Q: The target is a PEP-utilising enzyme mobile domain-containing protein from the Patescibacteria group, possibly just one domain of it.

Target sequence: MGNKVLLKGTGASPGIVRGIVRLVKFQEEVEMLSQGEILVTSFINPDFVSSIKRNPKISGIITDKGGATCHAAIIAREFKISYIAGAAGATKRLKNNLEVIIDGGKGIIYEAPQ

Starting nanobody, numbered sequentially along the chain: EVQLVESGGGLVQAGGFLRLSCELRGSTFDFYINAWFRQAPGKEREFVAGMFSSGDYAEFVKGRFTISRDNAKSTVYLQMSSLKPEDTAIYFCARTEFYGRITEPSAMDYWGRGTQVTVSS

This is the structural model for those sequences.
Amino acid sequence: MGNKVLLKGTGASPGIVRGIVRLVKFQEEVEMLSQGEILVTSFINPDFVSSIKRNPKISGIITDKGGATCHAAIIAREFKISYIAGAAGATKRLKNNLEVIIDGGKGIIYEAPQ
Amino acid sequence: EVQLVESGGGLVQAGGFLRLSCELRGSTFDFYINAWFRQAPGKEREFVAGMFSSGDYAEFVKGRFTISRDNAKSTVYLQMSSLKPEDTAIYFCARTEFYGRITEPSAMDYWGRGTQVTVSS
């Protein structure tokens, strides 16, 4: 029996990652995230990209908007950060501190095993 | 102490079938992820299959292997079919509670001793 699928989006950077959801509104919060945390936000702007570059050890990214060819996706691939873009409703449906498994290649977000 | 005990390896002809078992022993916290890795002579350990969803597989097995779990027996299985000589390796059961990339050998917290699978031509 497999894990429950919570959401789907576009696979923007490959990697199967177990992590904890962190809902983020402001780019300075990105620099406080650690390994094992997954950045969840509506959209990645240039300030977020800069913050990701300064803290590349985060394990994953999920955004409501965006696609596989965006600048954030290129940076995520360079740093081996799993990234799912265009997962509509992610910021509303994924609660802060939720444990998930994400597949950044297939664009699938699963509930983590209990 | 957590222990992983593999069994079911052996010698089999190409095109054949094997079922590997991994029994989990010891009391542990239930956040774990189970996976199979393999290591051929002179090569690094590589991911084969994991219980991340209904089953996640390395590309080189192309639907020939199936991972499954029997919770009542605390056992994870790897059903291998259409075996090829290239599948010859020591197969390791592994387990992790790691947050991060979970298909890397370095992410595994516990390893079994491995079971030899040899596929003859």

A: All structures and effects here are computed predictions, not measurements.

Q: In the first trial, is S54N/G100Y a predicted upgrade or downgrade for binding?

A: A large downgrade. Binder S54 in CDR2 only grazes target G2, while G100 in CDR3 makes a backbone-to-backbone hydrogen bond with target R18. The variant has no reliable pose. Tyrosine may crowd that close approach of the two chains, though S54N could also contribute.

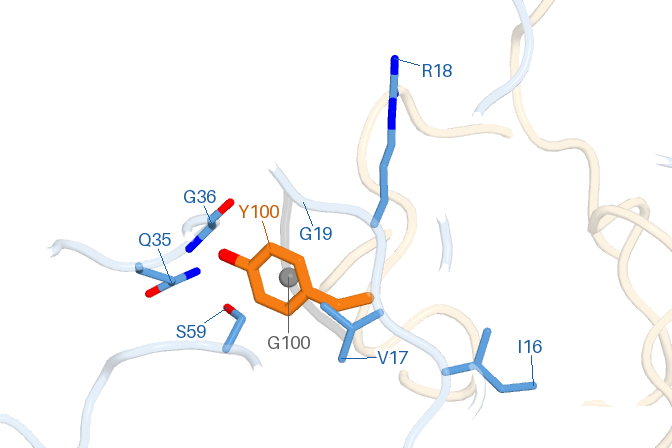
G100Y overlaid on the earlier pose near target V17, R18 and Q35, with the old side chain gray, the new one orange and target residues blue. Dashes in these pictures mark polar contacts in a single prediction; the text counts only contacts that most of the models share.

Q: Does S53V/D56K compromise predicted recognition of the target?

A: Yes, severely. In CDR2, S53 rests against target Y110, and D56 lies against target I16, near the like-charged D103 and salt-bridged to K106. With these edits the nanobody cannot be placed confidently. Lysine might suit D103 but would repel K106, and valine removes a hydroxyl, so either edit could be responsible.

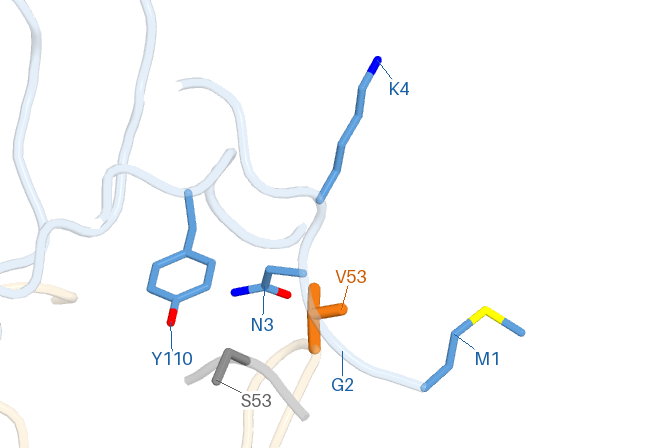
S53V overlaid on the earlier pose near target N3 and Y110.

Q: Is complex formation predicted to be favoured or disfavoured by D56S/R101T?

A: Strongly disfavoured, with no dependable pose. Serine removes the charge that binder D56 pairs with target K106. In CDR3, R101 hydrogen-bonds to the backbone of target P14 and K80 and lies against K80, a reach threonine probably cannot match. The two effects cannot be separated.

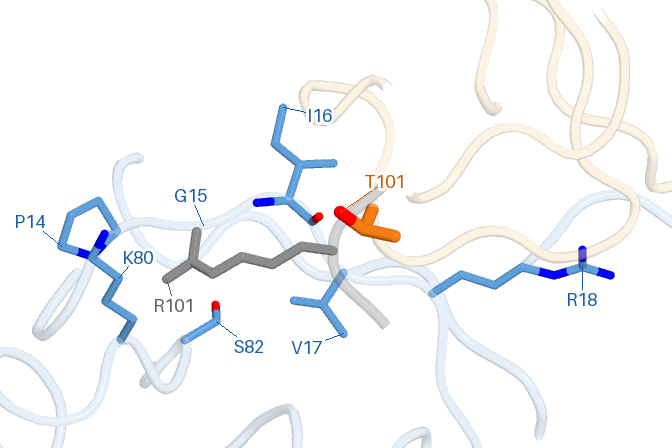
R101T overlaid on the earlier pose near target P14 and K80.

Q: Is F31R/I33V likely to gain or lose affinity?

A: It is predicted to gain a great deal, and becomes the running best. In CDR1, F31 lay against target Q114. R31 instead forms a salt bridge with target E99 and a backbone hydrogen bond to target R18, despite sharing that residue's charge. V33 keeps isoleucine's contact with target P113, while binder E97 loses its backbone hydrogen bond to R18. The new charge pair is a plausible reason for the gain, but neither edit appears alone.

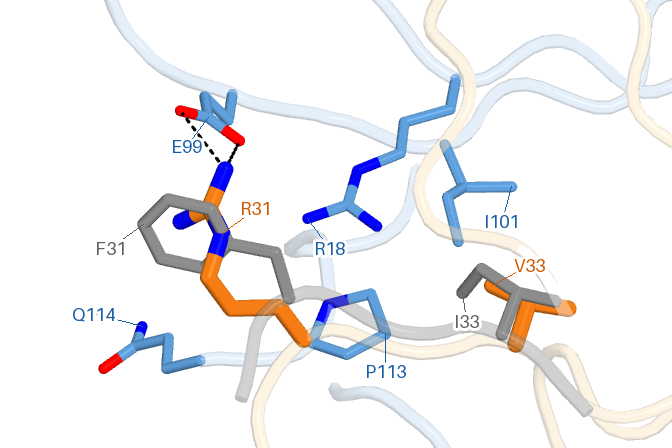
F31R/I33V with target R18, E99, P113 and Q114.

Q: With V33I/R101N, would you expect a stronger or weaker binder?

A: Weaker, by prediction. The restored I33 only brushes target R18, I101 and P113, where valine sat against P113. Binder N101 gives up arginine's hydrogen bonds to target P14 and K80 and merely skims G15, I16 and V17. Binder I102 also loses its packing against R18. Asparagine looks too short, although both edits thin the interface.

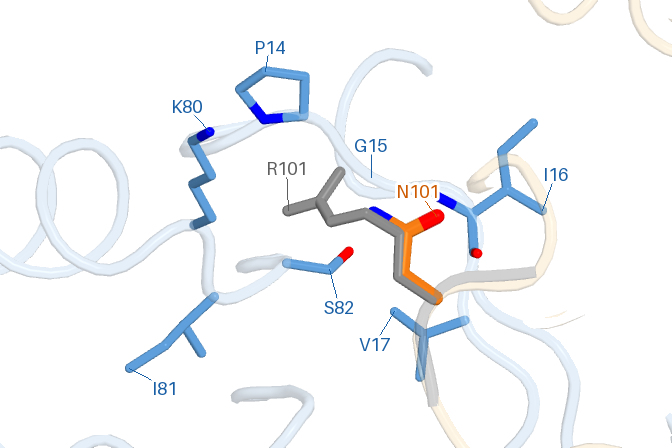
R101N with target P14, G15, I16, V17 and K80.

Q: Is F98P a predicted upgrade or downgrade?

A: A large downgrade, leaving no trustworthy pose. F98 in CDR3 hardly meets target R18 and Q35, so lost contacts explain little. Proline restricts the backbone and removes its amide hydrogen, which may distort the loop just before the binder residues that grip R18.

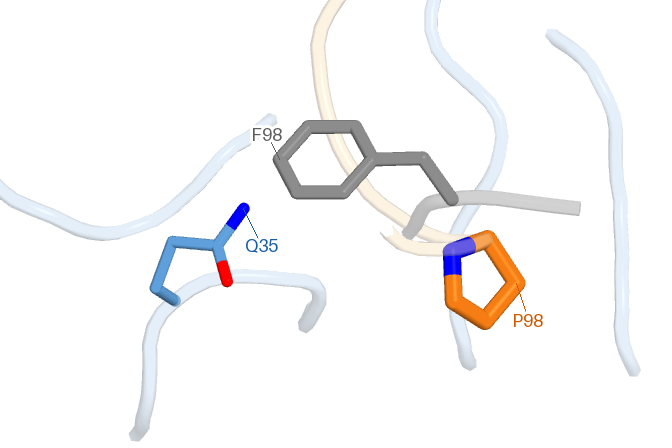
F98P with target Q35.

Q: Does Y32R/F52R compromise recognition in the prediction?

A: Yes, badly. Y32 in CDR1 just reaches target P113, whereas F52 in CDR2 packs against target I16 and has a backbone hydrogen bond to N3. No convincing complex emerges after the edits. A charged arginine is probably a poor partner for the hydrophobic I16, but Y32R may share the blame.

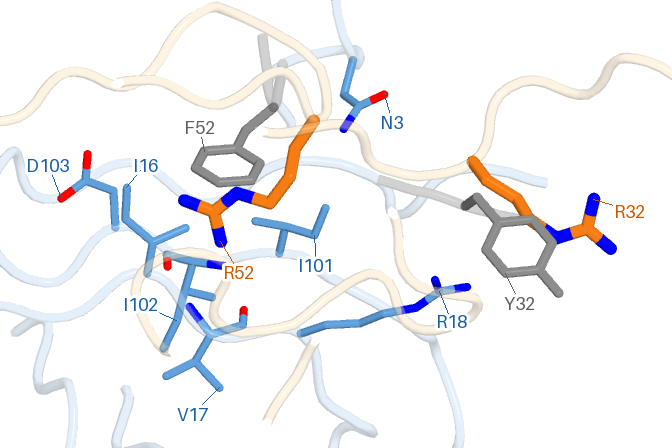
F52R/Y32R overlaid on the earlier pose near target N3, I16 and R18.

Q: Does the prediction favour or disfavour complex formation with F52Q?

A: It strongly disfavours it, and the pose becomes uncertain. This edit isolates binder position 52. Glutamine is uncharged and could in principle keep the backbone bond to target N3, so the likely loss is the broad, nonpolar ring against target I16.

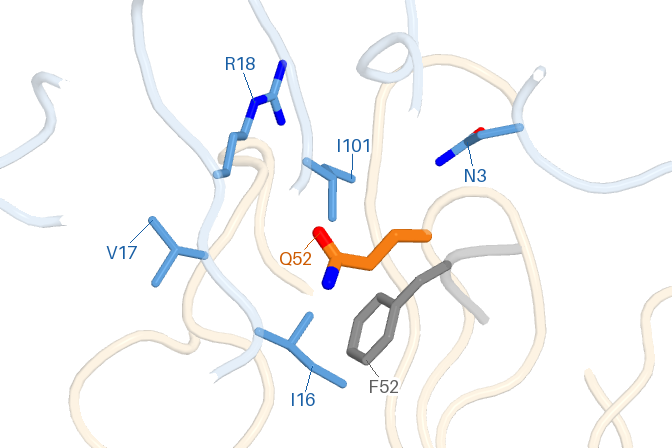
F52Q overlaid on the earlier pose near target N3 and I16.

Q: Is V33P likely to gain or lose affinity?

A: Likely neither; predicted affinity holds, and the running best keeps valine. Proline leaves target P113 and only grazes target R18, while binder R31 loses its backbone hydrogen bond to R18. Neither of the lost contacts appears essential.

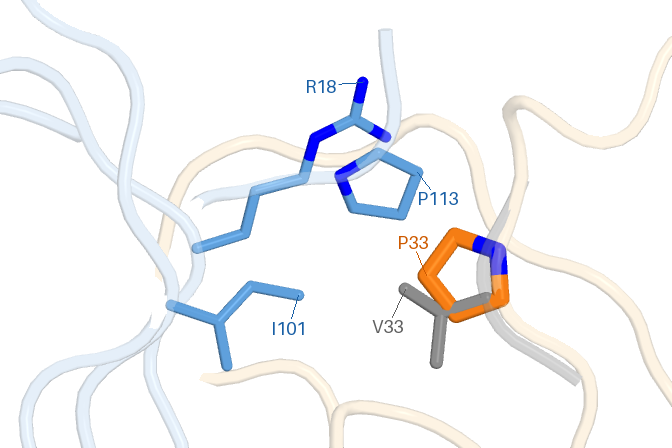
V33P with target R18, I101 and P113.

Q: Would D30N/Y99H give a stronger or weaker binder?

A: A stronger one is predicted, and both edits join the running best. In CDR1, N30 brushes target P113 and Q114 just as aspartate did. In CDR3, Y99 sat against target R18, I20 and E99, with a hydrogen bond to E99 and a backbone one to Q35. H99 keeps all of this and adds packing against target G36. The smaller polar ring may fit more snugly, though removing the charge at binder position 30 could also help.

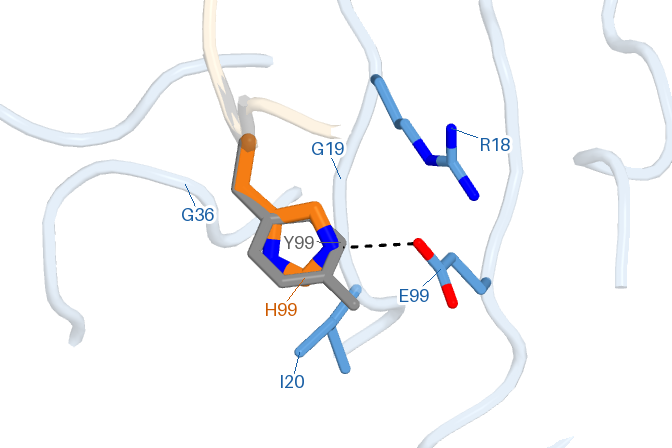
Y99H with target R18, I20, G36 and E99.

Q: Is F98R/I102M a predicted upgrade or downgrade?

A: A large downgrade, without a credible pose. Binder F98 has only glancing contact with target R18 and Q35, and arginine would bring positive charge near R18. Binder I102 in CDR3 pairs its backbone with target I16 and packs against I16, R18 and I101. The more flexible methionine may fill that space poorly, but either edit could be the cause.

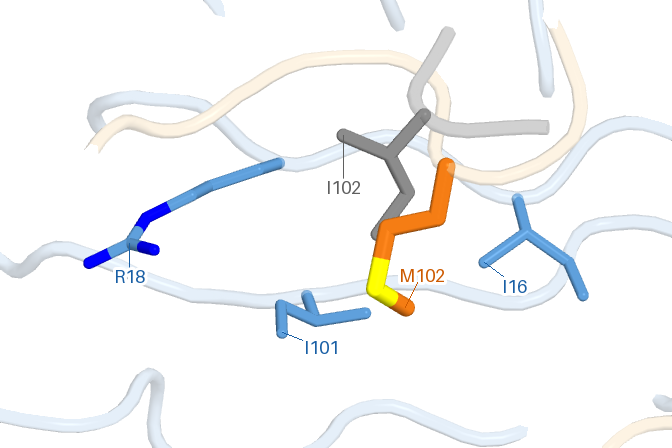
I102M overlaid on the earlier pose near target I16, R18 and I101.

Q: Is R31D/I102M predicted to compromise recognition?

A: Yes, severely, and no pose is well supported. Binder R31 lies against target Q114, hydrogen-bonds to R18 and forms the salt bridge with E99. Aspartate would turn that last attraction into repulsion. However, methionine again replaces binder I102 beside target I16, so the charge reversal is not isolated.

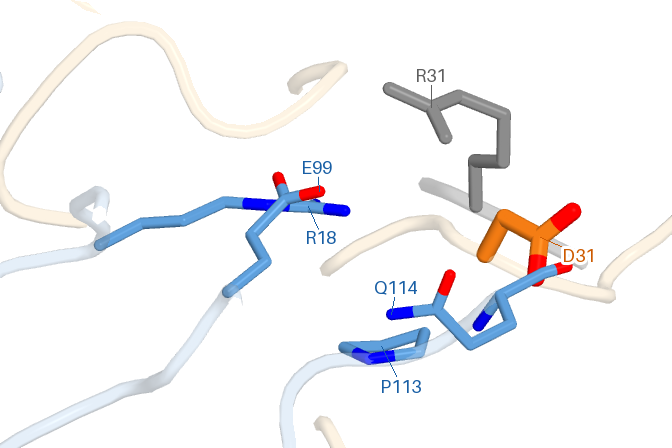
R31D overlaid on the earlier pose near target R18, E99 and Q114.

Q: Is complex formation predicted to be favoured or disfavoured by E97R?

A: Disfavoured. This CDR3 position makes only slight contact with target R18 before and after, so direct contacts do not explain the decline. Swapping a negative charge for a positive one near that arginine plausibly costs some longer-range attraction.

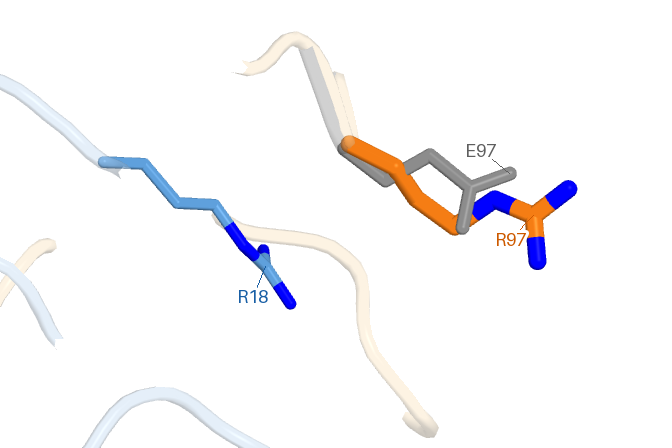
E97R with target R18.

Q: Is R31S/T96D likely to gain or lose affinity?

A: It is predicted to lose a great deal, with no reliable placement on the target. Serine cannot replace the salt bridge from binder R31 to target E99. T96 in CDR3 scarcely touches target R18, and although aspartate might complement that charge, it could also disturb the loop's base. Neither edit can be singled out.

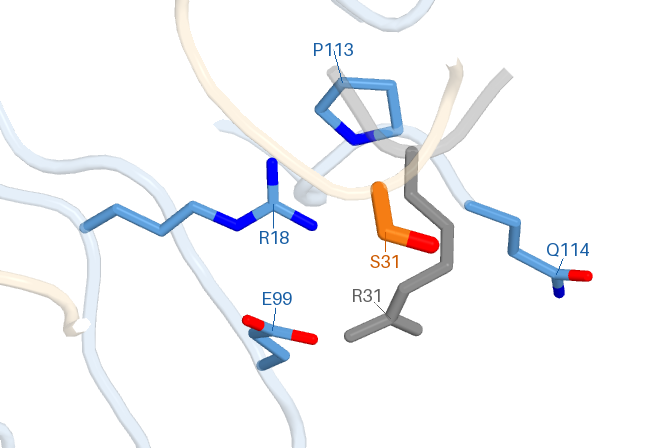
R31S overlaid on the earlier pose near target R18, E99 and Q114.

Q: With I102L, would you expect a stronger or weaker binder?

A: Stronger, in the prediction, so it becomes the running best. Leucine keeps the backbone pairing with target I16 and the packing against R18, but loses isoleucine's packing against target I16 and I101. Meanwhile binder S53 gains a backbone-to-backbone hydrogen bond with target N3. Moving the side chain's branch outward may let the whole nanobody settle better, even with less local packing.

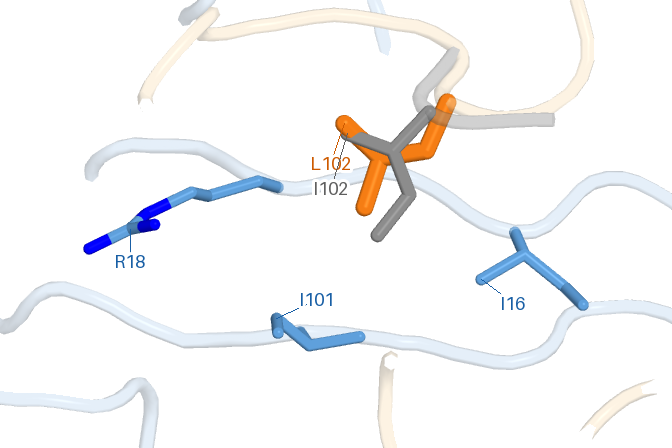
I102L with target I16, R18 and I101.

Q: Is N30F/L102V a predicted upgrade or downgrade?

A: A large downgrade. Binder F30 only grazes target Q114, where asparagine brushed P113 too, so the ring finds little to cover. V102 retains the backbone bond to target I16 but packs against I16 instead of R18. Valine may be too short to reach R18 as leucine and isoleucine can, though N30F may also matter.

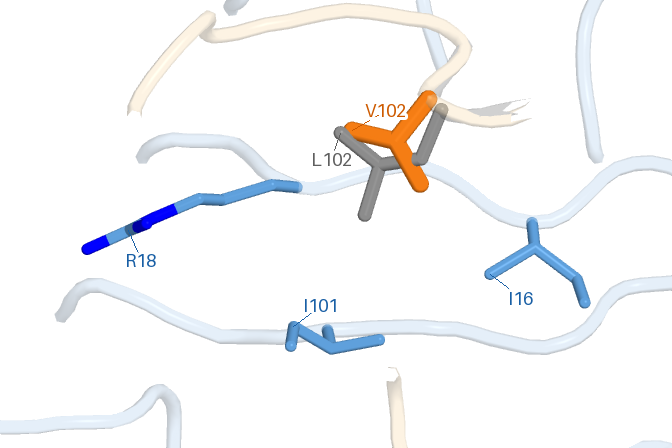
L102V with target I16, R18 and I101.

Q: Does F98L compromise predicted recognition?

A: No, it is about the same, and the running best keeps F98. Leucine still skims target R18 but no longer Q35. Binder R101 gains packing against target V17, and L102 against target I16 and I101, while H99 loses its packing against target E99. These shifts seem to balance, suggesting that position 98 does not need a ring.

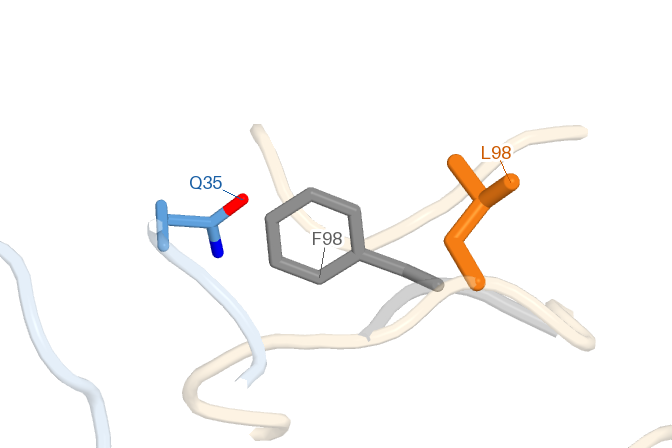
F98L with target Q35.

Q: Does the prediction favour or disfavour complex formation with F52R/F98Y?

A: It strongly disfavours it, giving no dependable pose. Tyrosine adds just a hydroxyl to binder F98, at the fringe of target R18 and Q35. Arginine removes the F52 ring from target I16. Since F52Q alone was so damaging, F52R is the likelier cause, but that does not clear F98Y.

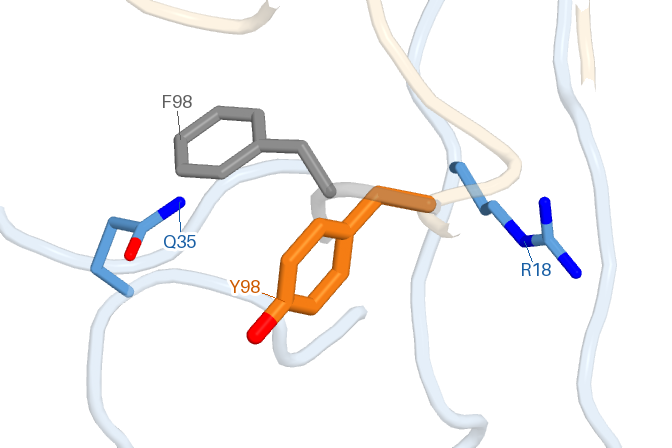
F98Y overlaid on the earlier pose near target R18 and Q35.

Q: Is N30L/G100T likely to gain or lose affinity?

A: A large loss is predicted, and the complex cannot be modelled with confidence. Binder N30 only brushes target P113 and Q114, offering leucine little to bury. G100 pairs its backbone with target R18, and threonine, like tyrosine earlier, may obstruct that approach. Both glycine replacements come with a second edit, so this remains an inference.

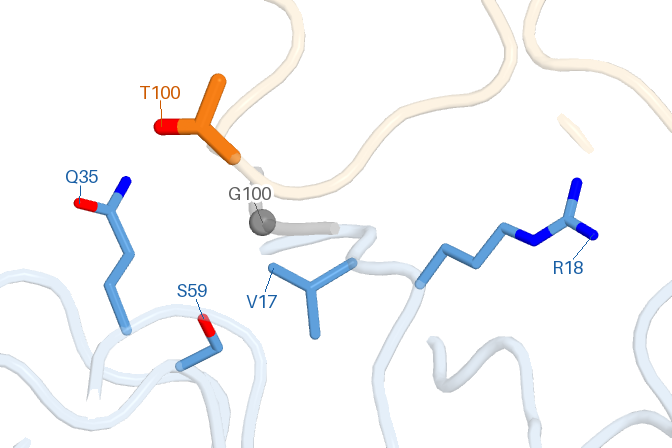
G100T with target V17, R18, Q35 and S59.

Q: Which design is best overall?

A: The one carrying D30N/F31R/I33V/Y99H/I102L. It has a confidently modelled interface and is predicted to bind far better than the start.

Final sequence: EVQLVESGGGLVQAGGFLRLSCELRGSTFNRYVNAWFRQAPGKEREFVAGMFSSGDYAEFVKGRFTISRDNAKSTVYLQMSSLKPEDTAIYFCARTEFHGRLTEPSAMDYWGRGTQVTVSS

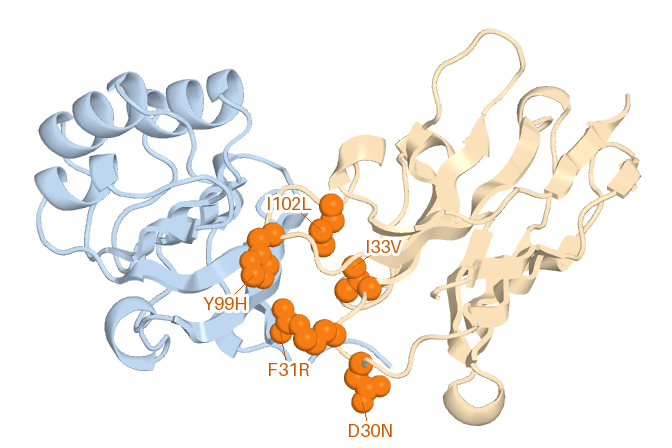
The whole final complex, with the target pale blue, the binder pale orange and side chains that differ from the start as orange spheres.

Q: What does this target want from a binder?

A: The predictions favour a CDR3 that pairs its backbone with the target strand at I16 and R18, using glycine at binder position 100 and leucine, in preference to isoleucine, at 102. Beside these, they favour a polar ring such as histidine at 99, hydrogen-bonding to target E99, and a long arginine at 101 that reaches the backbone of target P14 and K80.

In CDR2 they favour phenylalanine at 52 against target I16, with S53 and D56 retained nearby. In CDR1 the favoured design has arginine at 31 facing target E99, asparagine at 30 and valine at 33. There is some freedom, since proline at 33 and leucine at 98 are each tolerated.

The clearest things to avoid, from single edits, are glutamine at binder position 52, proline at 98 and arginine at 97. Paired edits also argue, less directly, against a side chain at 100, shorter residues at 31 or 101, methionine or valine at 102, and large hydrophobic residues at 30.